Side-chain choices in a minibinder against a bacterial superoxide dismutase

The target, a bacterial superoxide dismutase or one domain of it: MKYLAIEQDTGADGQAFTPELLRSEAFRAHELYLEGSIRELYFDENHYAVLVLECESREKAGAVLASLPLVSNGLIRFAIRELHPYTGFGRIIVDPGFGSVSC

The starting design, a 77-residue minibinder: SMLREILREMYPVFEAAQLPRLGKVYANELRRAFRRGGEAEVIRTAQKIYQVLRKMFPEVAKEVKKVFEANGVKVKN

A model of the two together, with the target as the first chain:
Amino acid sequence: MKYLAIEQDTGADGQAFTPELLRSEAFRAHELYLEGSIRELYFDENHYAVLVLECESREKAGAVLASLPLVSNGLIRFAIRELHPYTGFGRIIVDPGFGSVSC
Amino acid sequence: SMLREILREMYPVFEAAQLPRLGKVYANELRRAFRRGGEAEVIRTAQKIYQVLRKMFPEVAKEVKKVFEANGVKVKN
Repeated sequence: MKYLAIEQDTGADGQAFTPELLRSEAFRAHELYLEGSIRELYFDENHYAVLVLECESREKAGAVLASLPLVSNGLIRFAIRELHPYTGFGRIIVDPGFGSVSC
Repeated sequence: SMLREILREMYPVFEAAQLPRLGKVYANELRRAFRRGGEAEVIRTAQKIYQVLRKMFPEVAKEVKKVFEANGVKVKN
């Protein structure tokens, strides 16, 4: 199952974002990327992190995010949305006159 | 406004330093400061930000100081 995770503010002080902690964050994100739990990593135009996760459940997606040092130290959190496949193209499938079109 | 211009110029500094999350945190601190006490509070908050950056990321601090000064905000070492 795919999950969209969008970084949320916690009001953390900028001094808490030390070079050591940020390096630790990058290492953990890299590990999660290599094992396939994180599929995509972005920052938006306001520098909020946006992740696409691959996990078996919402609970497991939450555990993946909680293993990130910035989350575990309470400096950021994530809002999570479960993603489902786009289904709208089914509305433009037409019967060719003798049965069904296979998708 | 002074704040909008500071934020516009500040984001690229943090992006180039590969510190986008920190840039976001400080932008939000400056926005909150403006809501609390306008430009006077922004100036005080900018001084605090500069002092922290001098210790943690001195090269970033040099660039952020230029942004503040270009917008009429003097910061002290």

The site on the target combined strand residues E7, F43, H47 and Y48 with a stretch from D9 to P19 that included acidic D13 and aromatic F17. Binder helix 2 made most of the contacts, while helix 1 reached target H47 and helix 3 lay against target Q15 and P19. All structures and binding effects here were computed, not measured.

Each trial put one mutation into the parent, meaning the best design up to that point.

Trial 1 was V25Y, and the predicted interaction was badly undermined by it. In the parent, this helix 2 valine rested against target F17. The tyrosine variant could not be placed reliably on the target, perhaps because the ring needed more room than the interface offered.

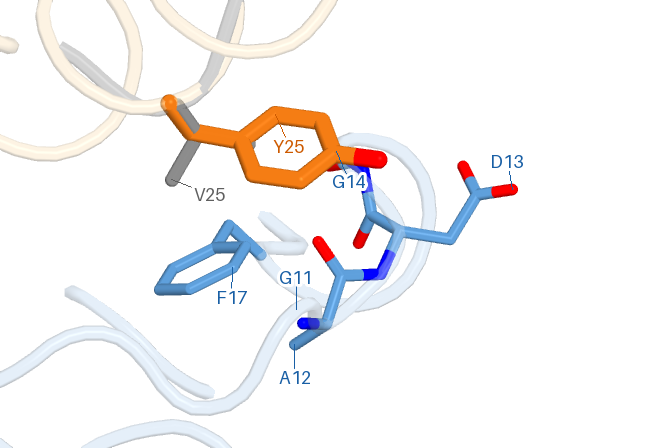
V25Y laid onto the parent's pose near target D13, G14 and F17, with the old side chain gray, the new one orange and target residues blue. The close-ups each come from a single predicted structure, whose polar contacts are dashed; the description keeps to bonds found in a majority of the models.

Trial 2, L22M, went down as probably a worse binder in the prediction. The helix 2 leucine had touched target G14 and F17, and methionine gave no dependable bound structure. A branched side chain may have fitted that surface better than a flexible one.

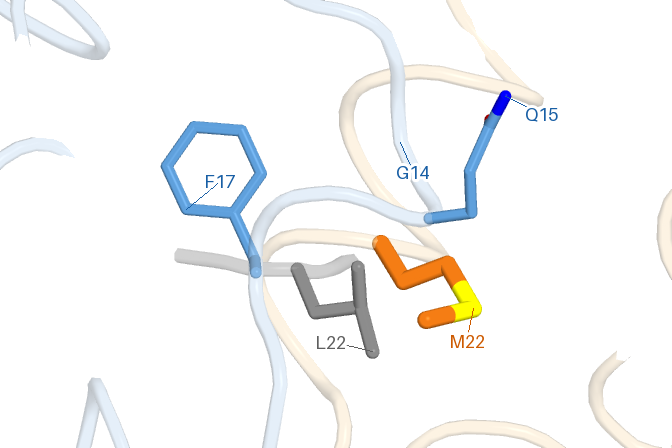
L22M beside target G14, Q15 and F17.

In trial 3 the V52L variant, set against the parent, was predicted to bind more weakly. Valine on helix 3 had sat against target Q15. With leucine the binding geometry was uncertain, so crowding by the longer side chain was only a possible explanation.

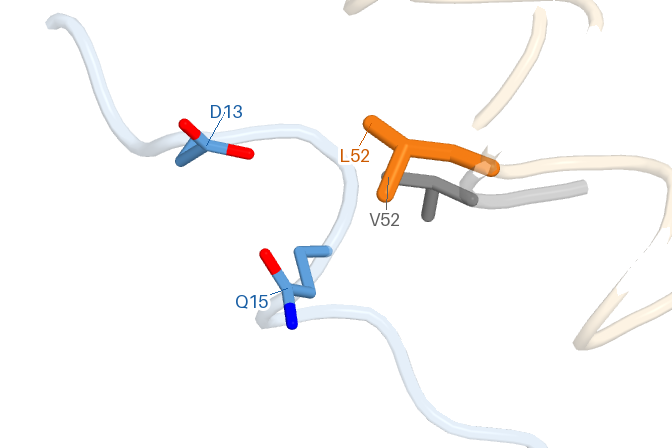
V52L beside target D13 and Q15.

Trial 4 compared E29F with the parent, and its predicted binding was judged far worse. The helix 2 glutamate lay near the like charge of target D13, but it also hydrogen bonded to the backbone of target G14. Phenylalanine yielded no trustworthy complex. Losing a polar partner for that backbone, or adding a ring, may have outweighed any relief from repulsion.

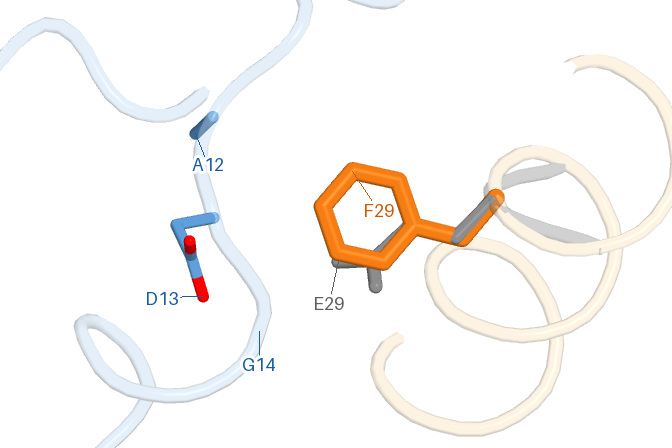
E29F laid onto the parent's pose near target A12, D13 and G14.

With E15T in trial 5, the modelled interaction was greatly weakened. The helix 1 glutamate had only grazed target H47, and the threonine variant had no convincing placement. So faint a contact did not explain so large a loss.

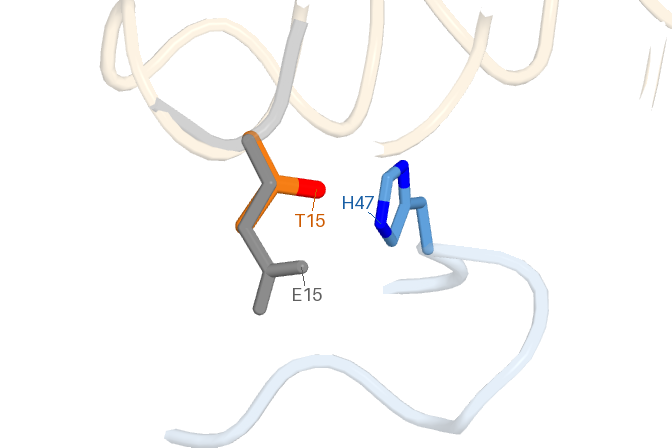
E15T laid onto the parent's pose near target H47.

For trial 6, P20E, the computed verdict was probably a much worse binder. The helix 2 proline had nestled against target F43 and H47, with a backbone hydrogen bond to the latter. No reliable complex emerged for glutamate, which plausibly suited this aromatic patch less well than a compact, rigid ring.

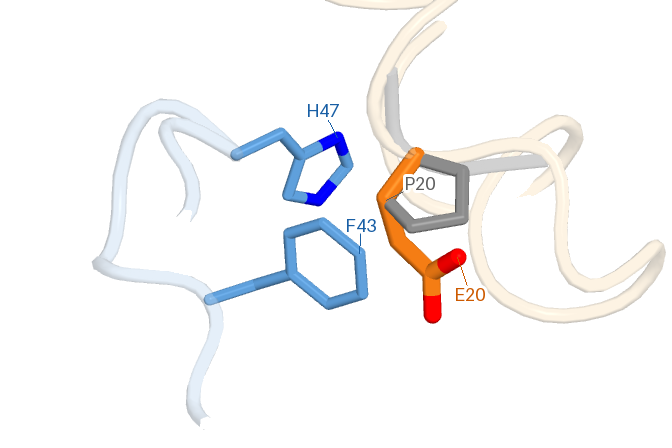
P20E laid onto the parent's pose near target F43 and H47.

The M56N variant of trial 7 was predicted to be a far stronger binder than the parent. Methionine on helix 3 had spread across target Q15, T18 and P19, whereas asparagine touched only P19. Elsewhere, binder R32 gained contact with target G11 and a hydrogen bond to its backbone. Binder R21 met target F17 and gave up its salt bridge to target E25, while binder L22 left target G14. The shorter side chain may have let helix 2 settle differently. This variant became the parent.

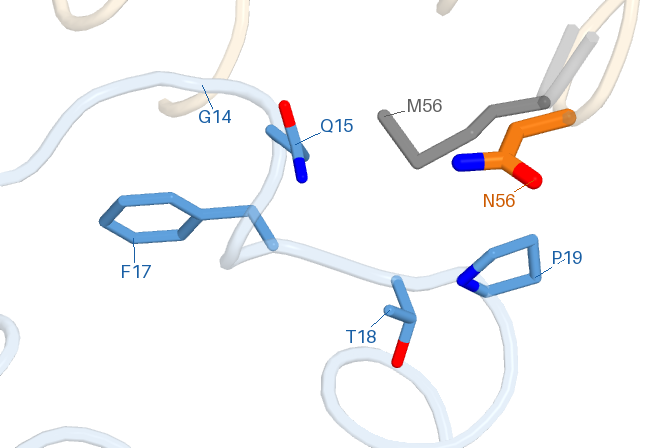
M56N beside target Q15, T18 and P19.

Trial 8 weighed V52H against this new parent, and modelled binding came out far worse. Histidine kept valine's contact with target Q15 and added a hydrogen bond to it. However, binder R32 lost its hold on target G11, and binder E15 lost a hydrogen bond that the parent now made to target H47. Binder R21 and L22 returned to target E25 and G14, respectively, suggesting that the larger ring undid much of the earlier adjustment.

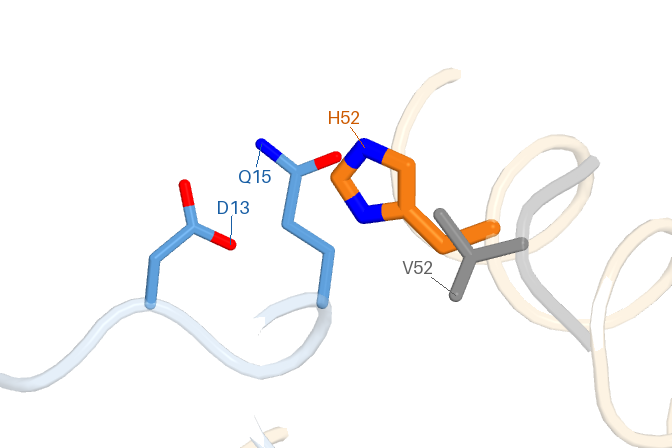
V52H beside target D13 and Q15.

Owing to V52N in trial 9, the predicted interaction was severely undermined. Asparagine still touched target Q15, but the hydrogen bonds from binder E15 to target H47 and binder R32 to target G11 disappeared. Binder R21 also traded target F17 for E25. Since leucine, histidine and asparagine all fell short, valine's small, branched shape seemed to matter.

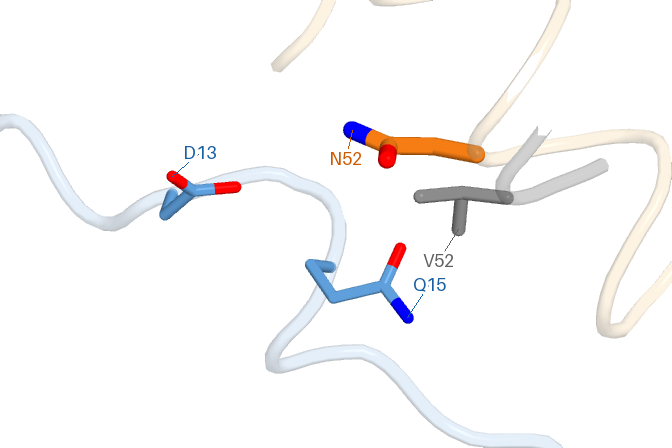
V52N beside target D13 and Q15.

Trial 10, K24F, was marked by the prediction as probably a poorer binder. The helix 2 lysine had formed salt bridges with target E7 and D9 while lying along target H47 and Y48. Phenylalanine touched target N46 and Y48 but could not pair with the acids, a likely reason for the drop. Binder E15 also lost its hydrogen bond to target H47, and binder P20 and R21 lost contact with target F43 and F17, respectively.

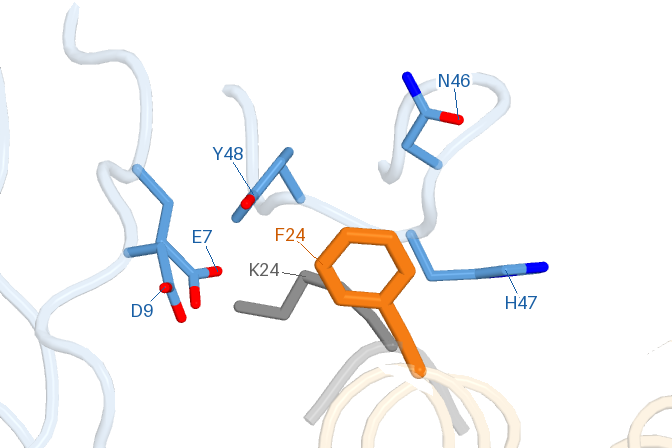
K24F among target E7, D9, N46, H47 and Y48.

In trial 11 the N56T variant was a far weaker predicted binder than the parent. Threonine touched target P19 just as asparagine had, so that contact did not explain the difference. Binder R32 again let go of target G11, and binder R21 swapped target F17 for E25. Being shorter than methionine was evidently not enough, and asparagine's particular shape or amide group may have supported the arrangement.

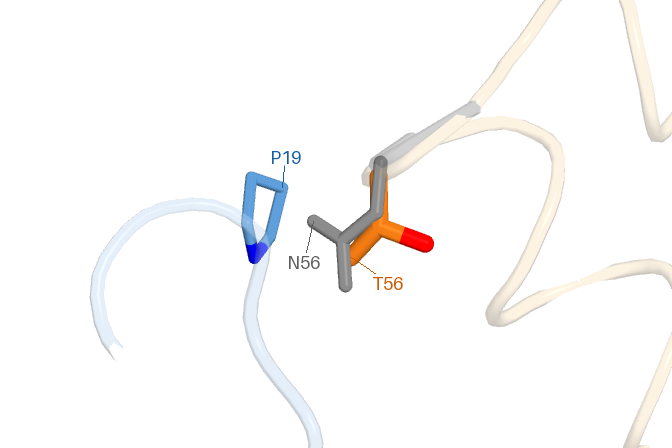
N56T beside target P19.

Trial 12 assessed Y11E against the parent, and its predicted binding was judged better. Tyrosine on helix 1 had simply leaned on target H47. Glutamate kept that contact and added a hydrogen bond, which probably accounted for the gain, since a carboxylate is a good acceptor for histidine. Y11E was carried forward with M56N.

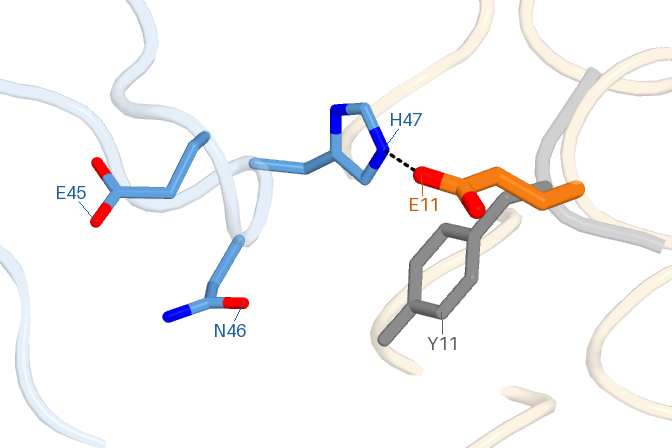
Y11E beside target E45, N46 and H47.

Through K24R in trial 13, the modelled interaction was reinforced. Arginine preserved lysine's salt bridges to target E7 and D9 and its contacts with target H47 and Y48, and it added a hydrogen bond to the H47 backbone. Its broad guanidinium group apparently served the acids and the backbone together. K24R joined the parent.

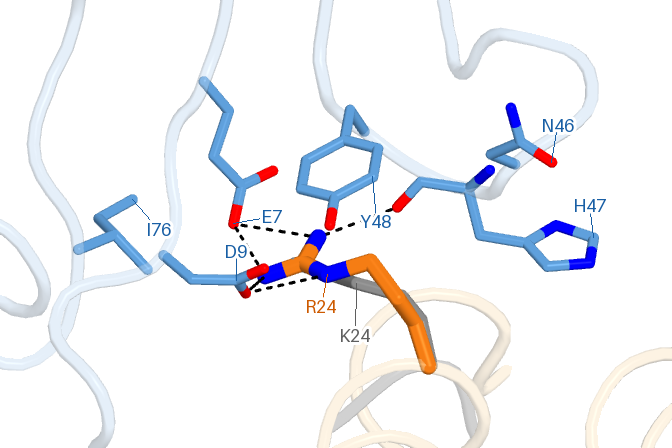
K24R among target E7, D9, H47 and Y48.

Trial 14, K48H, registered as probably neutral for predicted binding. The helix 3 lysine had made a salt bridge with target D13, and histidine instead hydrogen bonded to target Q15. One polar contact may have compensated for the other, and the parent kept its lysine.

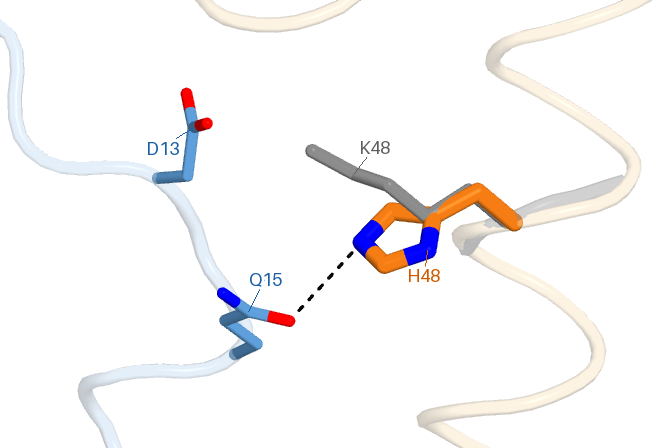
K48H beside target D13 and Q15.

The Y26L variant of trial 15, set against the parent, was predicted to bind about equally well. Tyrosine on helix 2 had rested on target G14, which leucine hardly reached. Binder L22 moved its contact from target F17 to G14, possibly filling the gap. The mutation was not kept.

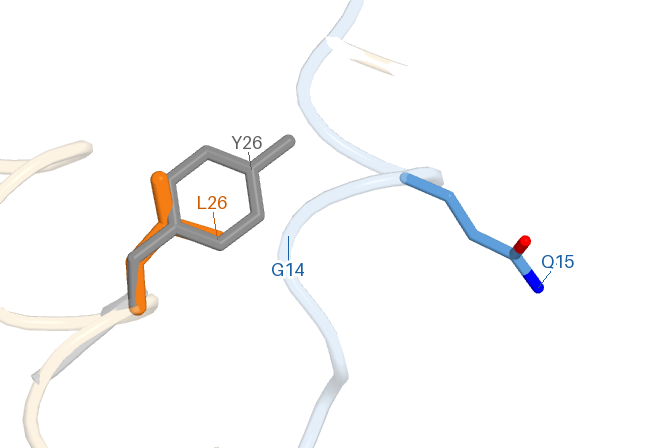
Y26L beside target G14 and Q15.

Trial 16 put E29R up against the parent, and its computed binding was judged worse. Arginine replaced the like-charge pairing at target D13 with a salt bridge and a hydrogen bond to that residue's backbone, and binder R21 gained contact with target I76. But glutamate's hydrogen bond to the target G14 backbone was gone, and binder K48 lost its own salt bridge to target D13. The new charge pair may therefore have merely displaced an existing one, while sacrificing a bond that phenylalanine could not supply either.

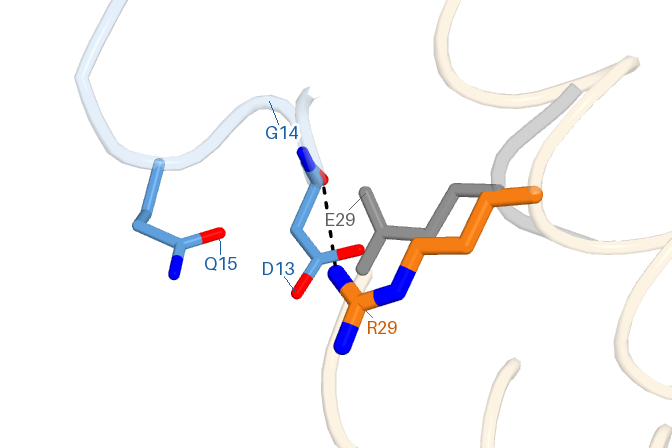
E29R beside target D13, G14 and Q15.

The best design overall was Y11E/K24R/M56N, with a confidently modelled interface and far better predicted binding than the start.

Its sequence: SMLREILREMEPVFEAAQLPRLGRVYANELRRAFRRGGEAEVIRTAQKIYQVLRKNFPEVAKEVKKVFEANGVKVKN

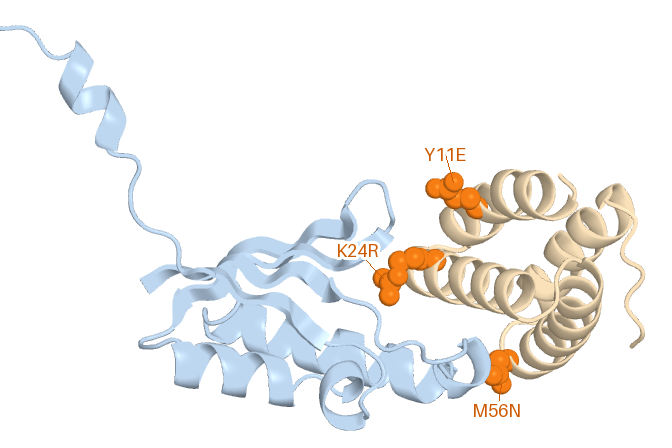
The whole final complex, with the target pale blue, the binder pale orange and the Y11E/K24R/M56N side chains as orange spheres.

For this target, the predictions favored an interface carried by binder helix 2. Nonpolar P20, L22 and V25 covered target F43, H47 and F17, while binder R21 paired with target E7 and binder R24 with target E7 and D9. Binder N28, E29 and R32 supplied hydrogen bonds along the target stretch from D9 to G14. On the flanks, the preference was for glutamates at binder positions 11 and 15 facing target H47, a small valine at 52 against target Q15, and asparagine at 56 beside target P19. Binder positions 26 and 48 each tolerated the one substitution tried.

The predictions argued against extra bulk at binder positions 25 and 52, a polar residue at 52, methionine at 22, an acid at 20, an aromatic in place of the positive charge at 24, and threonine at 15 or 56. They also favored keeping binder E29 over phenylalanine or arginine, despite its acidic neighbor on the target. A new hydrogen bond or salt bridge tended to help when the surrounding contacts survived it.